# Antibody Fv variants against a Hyphomicrobiales DNA-binding protein

A surface that mixes exposed backbone with nonpolar side chains poses a double problem: a binder must replace the hydrogen bonds that the backbone makes with water while fitting the hydrophobic patches beside it. The target, a DNA-binding protein from Hyphomicrobiales (possibly one domain of it), presents such a surface where a helix turns into a loop next to another helix. The structures and binding effects described here all come from computation, not experiment.

Target sequence: MGASNSLPVLIDEKDAAGRLGLSPRTLQAWRVSGGGPIYRKIGRRVAYAVEDLAVFVNAGVRTNTSEGVR

Starting Fv: VH: EVQLQQSGAELVRPGALVKLSCKASGFTFTDYLMHWVKQRPEQGLEWIGRINPGEGVIIYDPKFQGKASITADTSSNTAYLQLSSLTSEDTAVYYCARVSLFRRGGPMDYWGQGTSVTVSS VL: DIQMTQSPASLSVSVGETVTITCRASENLYKLLAWYQQKQGKSPQLLVYAADKLADGVPSRFSGSGSGTQYSLKINSLQSEDFGNYYCQHIHLIPPYTFGGGTKLEIK

Predicted structure:
């Protein structure tokens, strides 16, 4: 049934940037400044949930990071 | 005043190449994504692709890969759509439209007037 | 690719009537859906963004609604200037950014 629908769909930085029409460098800069989409750290890697990208676009402004440092 | 001024109508032969332009004014060109949309006579809208002129990032619908080439010149605030190997299927009106990520929902909030391309044998 | 199914394809109605146009997507759009109006001989114009937000200058008789995979555009008390073509579009999350097939709204 839709069991996979209960989990966030995670994509890497390159994919997230491409969907938004940005370079990965812009997402990287926003993670430092705190103004981009909510992101997640999984170990040493950065990932984005598709639904958090949607929140970012629907807000029309940058959002602070939810977990910026580990 | 926001404007997207598109180049004039083109009458071209099959196999030819055409380069359409979309000149922006009244807003910061590099803050917007520029999209291209095709509309064949009495048919709906087809998305071709888009460019981020500020970052140089481009994406196409796979159907237009090899047919369309999108570029931008930030010194003239102009986006371009080049169509190659023209056939009768390319006869259409081509629109440019802008999108801002910093506008809620990121819609195509302004459209150019369209450029008619007619491919005739 | 996201499939966008827009219905009906055409409507013939009188001034003063209320109509609803629907757009169904094959995947969740997270309200990243817009509606455009195209009058004969003109370029499309934005009506509704983010599924339910009215663009500046658009009369309040227009409204958008929906979430997930189902979205609607409602036009209350049609005016003569409302006749034309209407298109939905999804954007940002899953390229290519396709349009619905369109709805032609004609005077009865």
């Amino acid at each position: 049934m839709g069991a996979s629908n209960s989990l966030p769909v995670l994509i890497d930085e390159k994919d997230a940037a491409g969907r938004l029409g940005l370079s990965p460098r812009t997402l990287q800069a926003w993670r430092v400044s705190g103004g981009g989409p909510i992101y997640r750290k999984i170990g040493r890697r950065v990932a984005y949930a598709v639904e958090d990208l949607a929140v970012f676009v629907n807000a029309g402004v940058r959002t602070n990071t939810s977990e910026g440092v580990r | 005043e926001v404007q997207l001024q598109q180049s004039g109508a083109e009458l071209v032969r099959p196999g030819a190449l055409v380069k359409l332009s979309c000149k922006a004014s009244g807003f910061t060109f590099t803050d917007y994504l520029m999209h291209w949309v095709k509309q064949r006579p009495e048919q709906g809208l087809e998305w071709i692709g888009r460019i981020n002129p500020g970052e140089g990032v481009i994406i196409y619908d796979p159907k237009f890969q090899g047919k369309a080439s999108i570029t931008a010149d930030t010194s003239s605030n102009t986006a371009y759509l080049q169509l190659s190997s023209l056939t009768s299927e390319d006869t259409a009106v081509y629109y440019c439209a802008r999108v801002s990520l910093f506008r809620r929902g990121g819609p195509m909030d302004y459209w150019g007037q369209g450029t008619s391309v007619t491919v005739s044998s | 690719d996201i499939q966008m199914t827009q219905s009906p394809a055409s409507l013939s109605v009188s001034v003063g009537e209320t109509v609803t146009i629907t757009c169904r997507a094959s995947e969740n759009l997270y309200k990243l859906l817009a509606w455009y109006q195209q009058k004969q001989g003109k370029s499309p114009q934005l009506l509704v963004y983010a599924a339910d937000k009215l663009a500046d200058g658009v009369p309040s008789r227009f409204s958008g609604s929906g979430s997930g995979t189902q979205y609607s555009l409602k036009i209350n008390s049609l005016q003569s200037e409302d006749f034309g073509n209407y298109y939905c579009q999804h954007i940002h999350l899953i390229p290519p950014y396709t349009f619905g097939g369109g709805t032609k709204l004609e005077i009865k």

Binder residues carry the prefix HC (heavy chain) or LC (light chain), and unprefixed residues belong to the target. Numbering is sequential along each chain.

## The face of the target's V50–A59 helix

Design 1 combines HC L101V, LC Y30D, LC L32R and LC A50D. In the starting Fv, HC L101 rests on L20 and L22, while LC Y30 and LC L32 cover the helix from E51 to N58, and LC A50 grazes N58. For these mutations, the model expects binding to fall sharply. No reliable pose emerges, possibly because new charges meet a partly nonpolar surface.

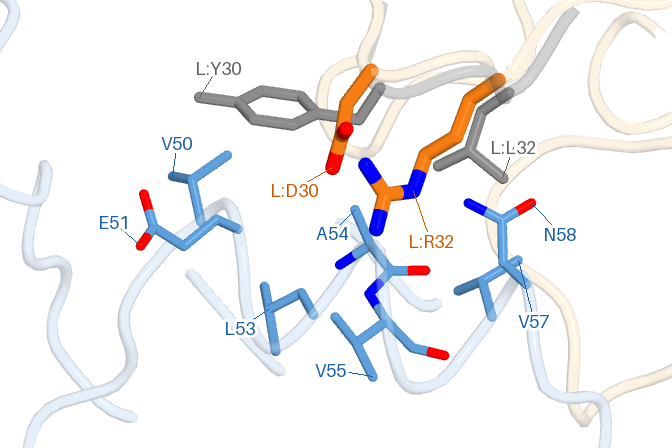
LC L32R and LC Y30D are laid onto the earlier pose near E51, A54 and N58, with old side chains gray, new ones orange and target residues blue. In every panel, a dashed line is a polar contact in that particular model; the discussion ignores those that don't recur across predictions.

Design 2 makes HC L33M, HC F102V, HC R104K and LC L32I. The original residues respectively touch G21, touch W30, hydrogen-bond to the N58 backbone, and cover A54, V57 and N58. The set is predicted to make the Fv bind better, and this design becomes the current lead. LC I32 keeps the helix contacts and HC K104 meets N58 without the hydrogen bond, while HC M33 and HC V102 touch the target only lightly. These contacts do not explain the gain.

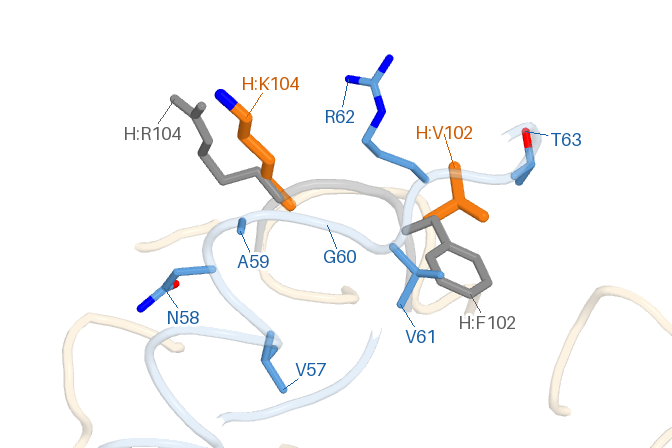
HC R104K and HC F102V appear beside target residues V57 to T63.

Design 3 reverts HC M33L, lightly touching L20 and G21, and LC I32L, on the helix, and adds LC I94G at the fringe of R19. Against the current lead, it likely loses heavily on predicted binding. Its placement is uncertain. Both leucines suit the starting pose, so a glycine-loosened CDR-L3 is a plausible cause.

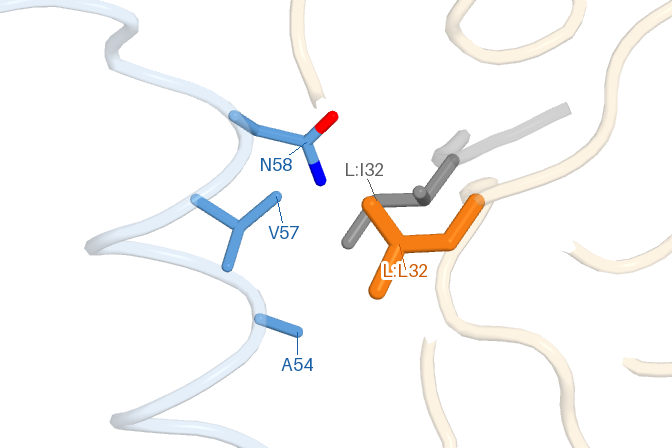
LC I32L is shown with A54, V57 and N58.

Design 4 carries HC V57F, HC K104R, LC I32V and LC L93M. HC V57 lies on G21 and L22, HC K104 and LC I32 on the helix, and LC L93 bridges the sites, contacting L53 and A54 while its backbone bonds to R19. Introducing these mutations is expected to lower binding greatly. The model finds no dependable arrangement, perhaps because phenylalanine and methionine fit poorly where shorter, branched residues sat.

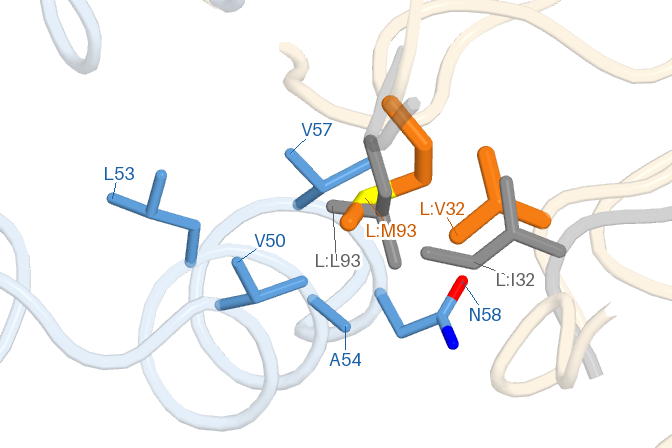
LC L93M and LC I32V are shown with V50, L53, A54 and V57.

## CDR-H3, CDR-L3 and their neighbours

Design 5 joins the reversions HC V102F and LC I32L to LC I91G and LC I94G. HC V102 skims G60, V61 and T63, LC I32 covers the helix, LC I94 grazes R19, and LC I91 has no consistent target contact. The model expects binding to fall. HC F102 reaches W30 and V61, and LC L32 keeps the helix contacts, but LC Y97 loses its hydrogen bond to the R19 backbone. The glycines may relax the loop that positions this tyrosine.

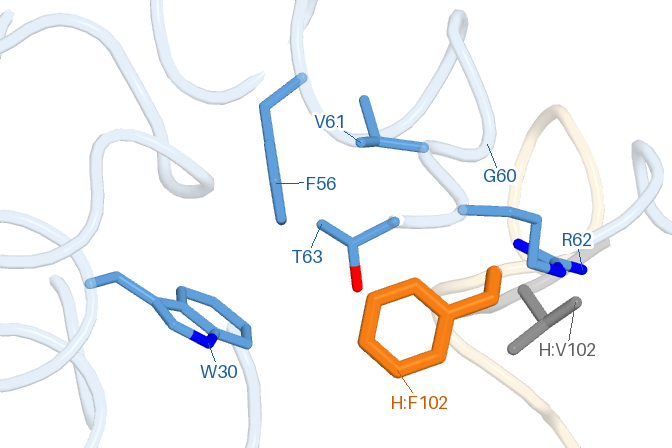
HC V102F appears among W30, F56 and V61.

Design 6 makes HC R50S, HC K104S and LC L93T. HC R50 hydrogen-bonds to the backbone of G18 and R19, HC K104 meets N58, and LC L93 sits against L53 and A54. The mutations are predicted to make the Fv bind far worse. No pose is well defined. Serine probably cannot reach the carbonyls that arginine serves, and threonine offers less nonpolar surface.

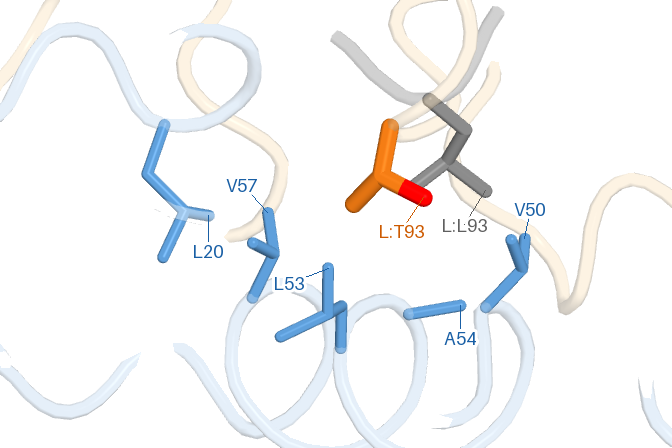
LC L93T is shown with L20, V50, L53 and A54.

Design 7 combines HC R103L, LC Y30F and LC I32V. HC R103 brushes V57 and G60, LC Y30 lies over E51 and A54 with its backbone bonded to N58, and LC I32 covers A54, V57 and N58. Against the current lead, this design likely wins on predicted binding, and it takes over that role. LC F30 keeps the tyrosine's contacts, LC V32 gives up N58, and HC L103 remains peripheral. Shedding a charge and a hydroxyl may make water cheaper to displace, although no single mutation can be credited.

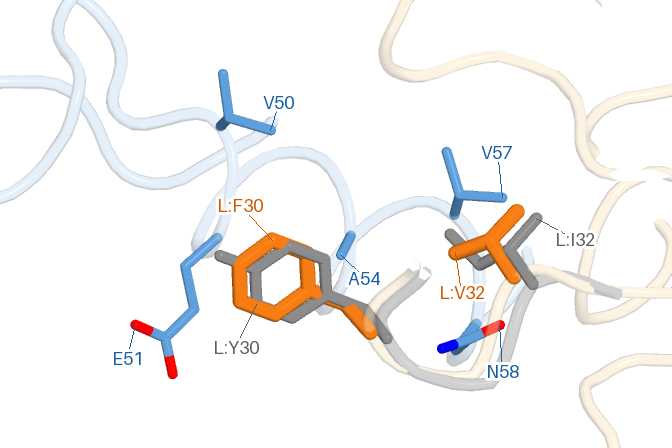
LC Y30F and LC I32V appear against E51, A54, V57 and N58.

## Around the target's G18–S23 turn

Design 8 carries HC D31E, HC R50I, HC L103Q and LC Y97V. HC D31 grazes R70 and HC L103 grazes V57 and G60, whereas HC R50 and LC Y97 both bond to the R19 backbone. Introducing the set is expected to lower binding steeply. The Fv cannot be placed reliably. Isoleucine and valine side chains donate no hydrogen bonds, which probably leaves the helix-end carbonyls unpaired.

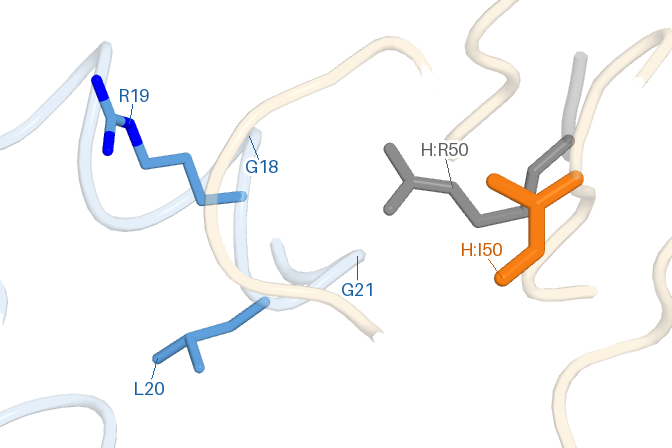
HC R50I is shown beside G18, R19, L20 and G21.

Design 9 makes HC S100D, HC V102R and LC Y97I. HC S100 has no persistent target partner, HC V102 skims G60 and V61, and LC Y97 bonds to R19. The model expects a large fall in binding. HC R102 gains a backbone hydrogen bond with V61, but HC D100 and LC I97 hold no stable contact, and packing on L22, S23 and V57 diminishes elsewhere. Loss of the tyrosine's bond may contribute.

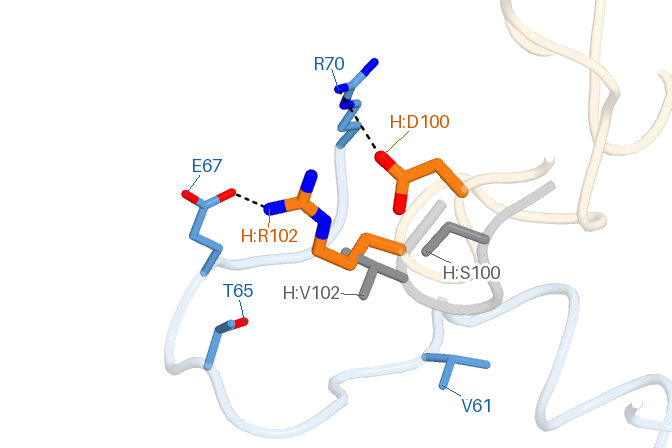
HC V102R and HC S100D appear with V61, T65, E67 and R70.

Design 10 combines HC V57G, LC V32N and LC I94D, replacing residues that respectively cover G21 to S23, rest on A54 and V57, and graze R19. These changes are predicted to make the Fv bind much worse. The pose is unresolved, plausibly because nonpolar contact is removed from turn and helix together.

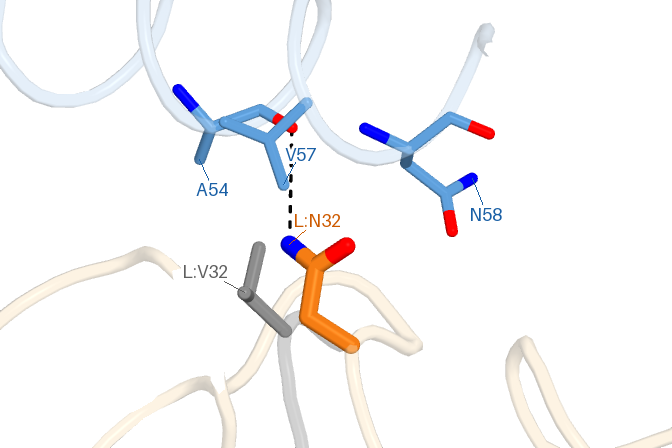
LC V32N is shown with A54, V57 and N58.

Design 11 makes HC R50K, HC E55D, LC K31Q and LC L93I. HC R50 bonds to G18 and R19, and HC E55 to S23 and T26. LC K31 brushes N58, and LC L93 contacts V50, L53 and A54. Against the current lead, the design likely loses by a wide margin in predicted binding. No trustworthy pose results. Lysine and aspartate preserve charge, so reach and hydrogen-bond geometry may matter beyond charge alone.

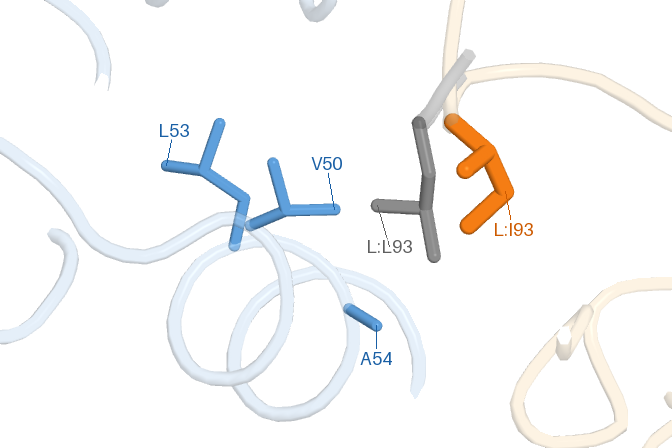
LC L93I appears beside V50, L53 and A54.

## CDR-H3 and the target's C-terminal segment

Design 12 carries HC D31N, HC V102P, HC L103V and LC P95F. The original heavy-chain residues lightly touch R70 and the stretch around G60, while LC P95 lies against R19. Introducing these mutations is expected to lower binding markedly. The pose shifts: HC P102 meets W30, HC V103 meets L20 and V57, and LC F95 stays on R19, but HC V57 leaves G21 to S23. Adding one proline and removing another may reshape both loops.

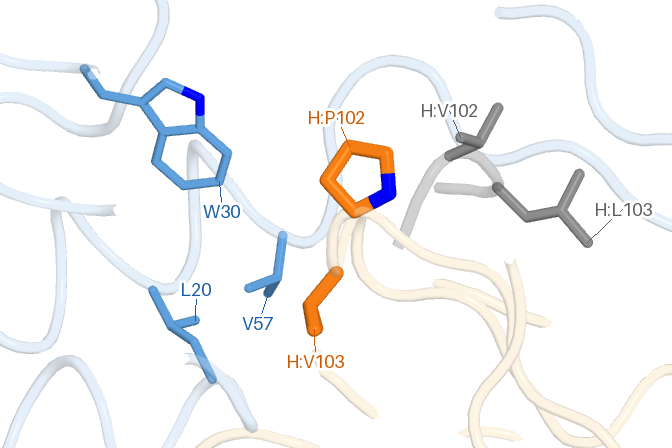
HC L103V and HC V102P are shown near L20, W30 and V57, with the old binder laid onto the new pose.

Design 13 changes the same peripheral positions through HC D31Q, HC V102R and HC L103V, adding LC A50S where alanine grazes N58. The model expects binding to fall sharply. HC R102 forms a salt bridge with E67, while HC V57 loses S23 and HC K104 loses N58. An ion pair with a probably mobile tail may be poor compensation for that packing.

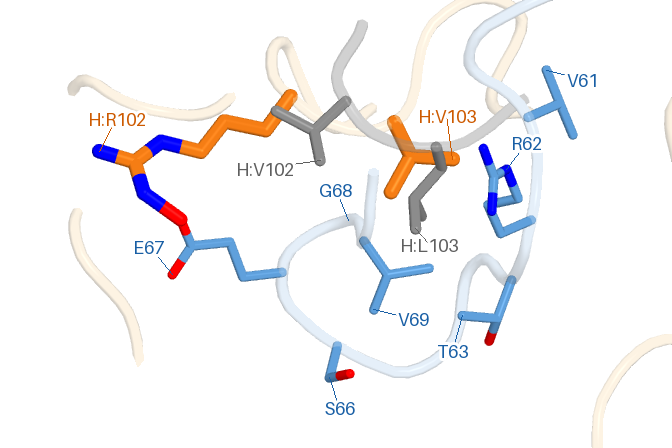
HC L103V and HC V102R appear with V61, T63 and E67.

## Contacts spanning turn and helix

Design 14 combines HC E55D, HC G105N, LC K31H and LC V32T. HC E55 bonds to S23 and T26, HC G105 pairs backbone to backbone with V57, LC K31 brushes N58, and LC V32 covers A54 and V57. The set is predicted to make the Fv bind far worse. Its position is undetermined. Aspartate may fall short of its partners, and asparagine may crowd the close approach that glycine allows.

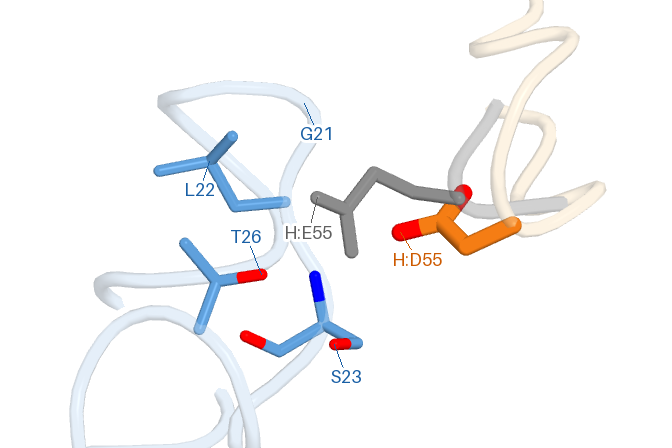
HC E55D is laid onto the earlier pose beside L22, S23 and T26.

Design 15 makes HC V57W, HC K104T, LC F30N and LC L93D. HC V57 covers the turn, HC K104 meets N58, and LC F30 and LC L93 both rest on the helix around A54. Against the current lead, it likely loses heavily on predicted binding. No credible pose forms. Aspartate would bring a charge to V50 and L53, and tryptophan may be too bulky for the turn.

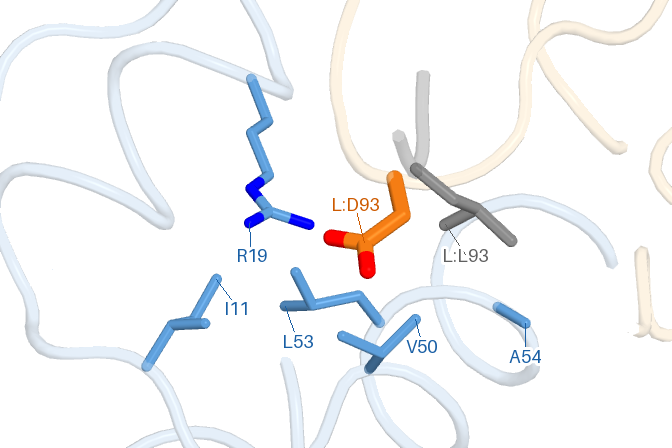
LC L93D is laid onto the earlier pose near R19, V50, L53 and A54.

## The whole interface

Design 7 is the best overall, with predicted binding far better than the start and a confidently modelled interface. It carries HC L33M, HC F102V, HC R103L, HC R104K, LC Y30F and LC L32V.

Final Fv: VH: EVQLQQSGAELVRPGALVKLSCKASGFTFTDYMMHWVKQRPEQGLEWIGRINPGEGVIIYDPKFQGKASITADTSSNTAYLQLSSLTSEDTAVYYCARVSLVLKGGPMDYWGQGTSVTVSS VL: DIQMTQSPASLSVSVGETVTITCRASENLFKVLAWYQQKQGKSPQLLVYAADKLADGVPSRFSGSGSGTQYSLKINSLQSEDFGNYYCQHIHLIPPYTFGGGTKLEIK

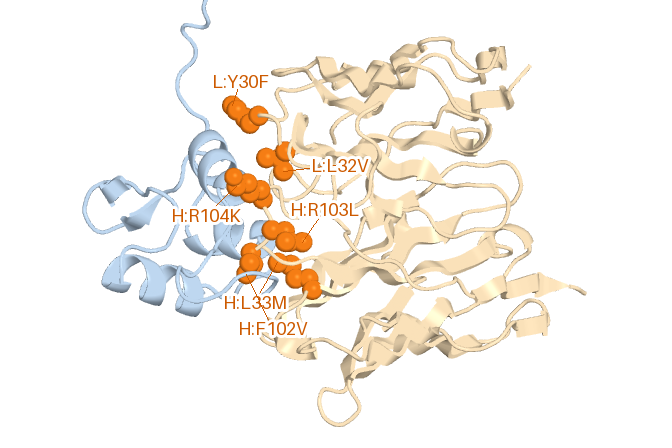
The final complex shows the target in pale blue, the binder in pale orange and side chains that differ from the start as orange spheres.

Because mutations always come in groups, preferences at single positions are inferences. At the turn, the predictions favor precise hydrogen bonding: HC R50, HC N52 and LC Y97 to the backbone from G18 to G21, and the full length of HC E55 to S23 and T26, with compact HC V57 alongside. On the helix, they favor nonpolar LC F30, LC V32 and LC L93, with HC G105 permitting backbone pairing. Modest aliphatic residues suit HC positions 102 and 103. The predictions disfavor shortening the polar anchors, placing charge on the helix's nonpolar face, adding glycines to CDR-L3, and trading central contacts for peripheral ones at W30 or E67.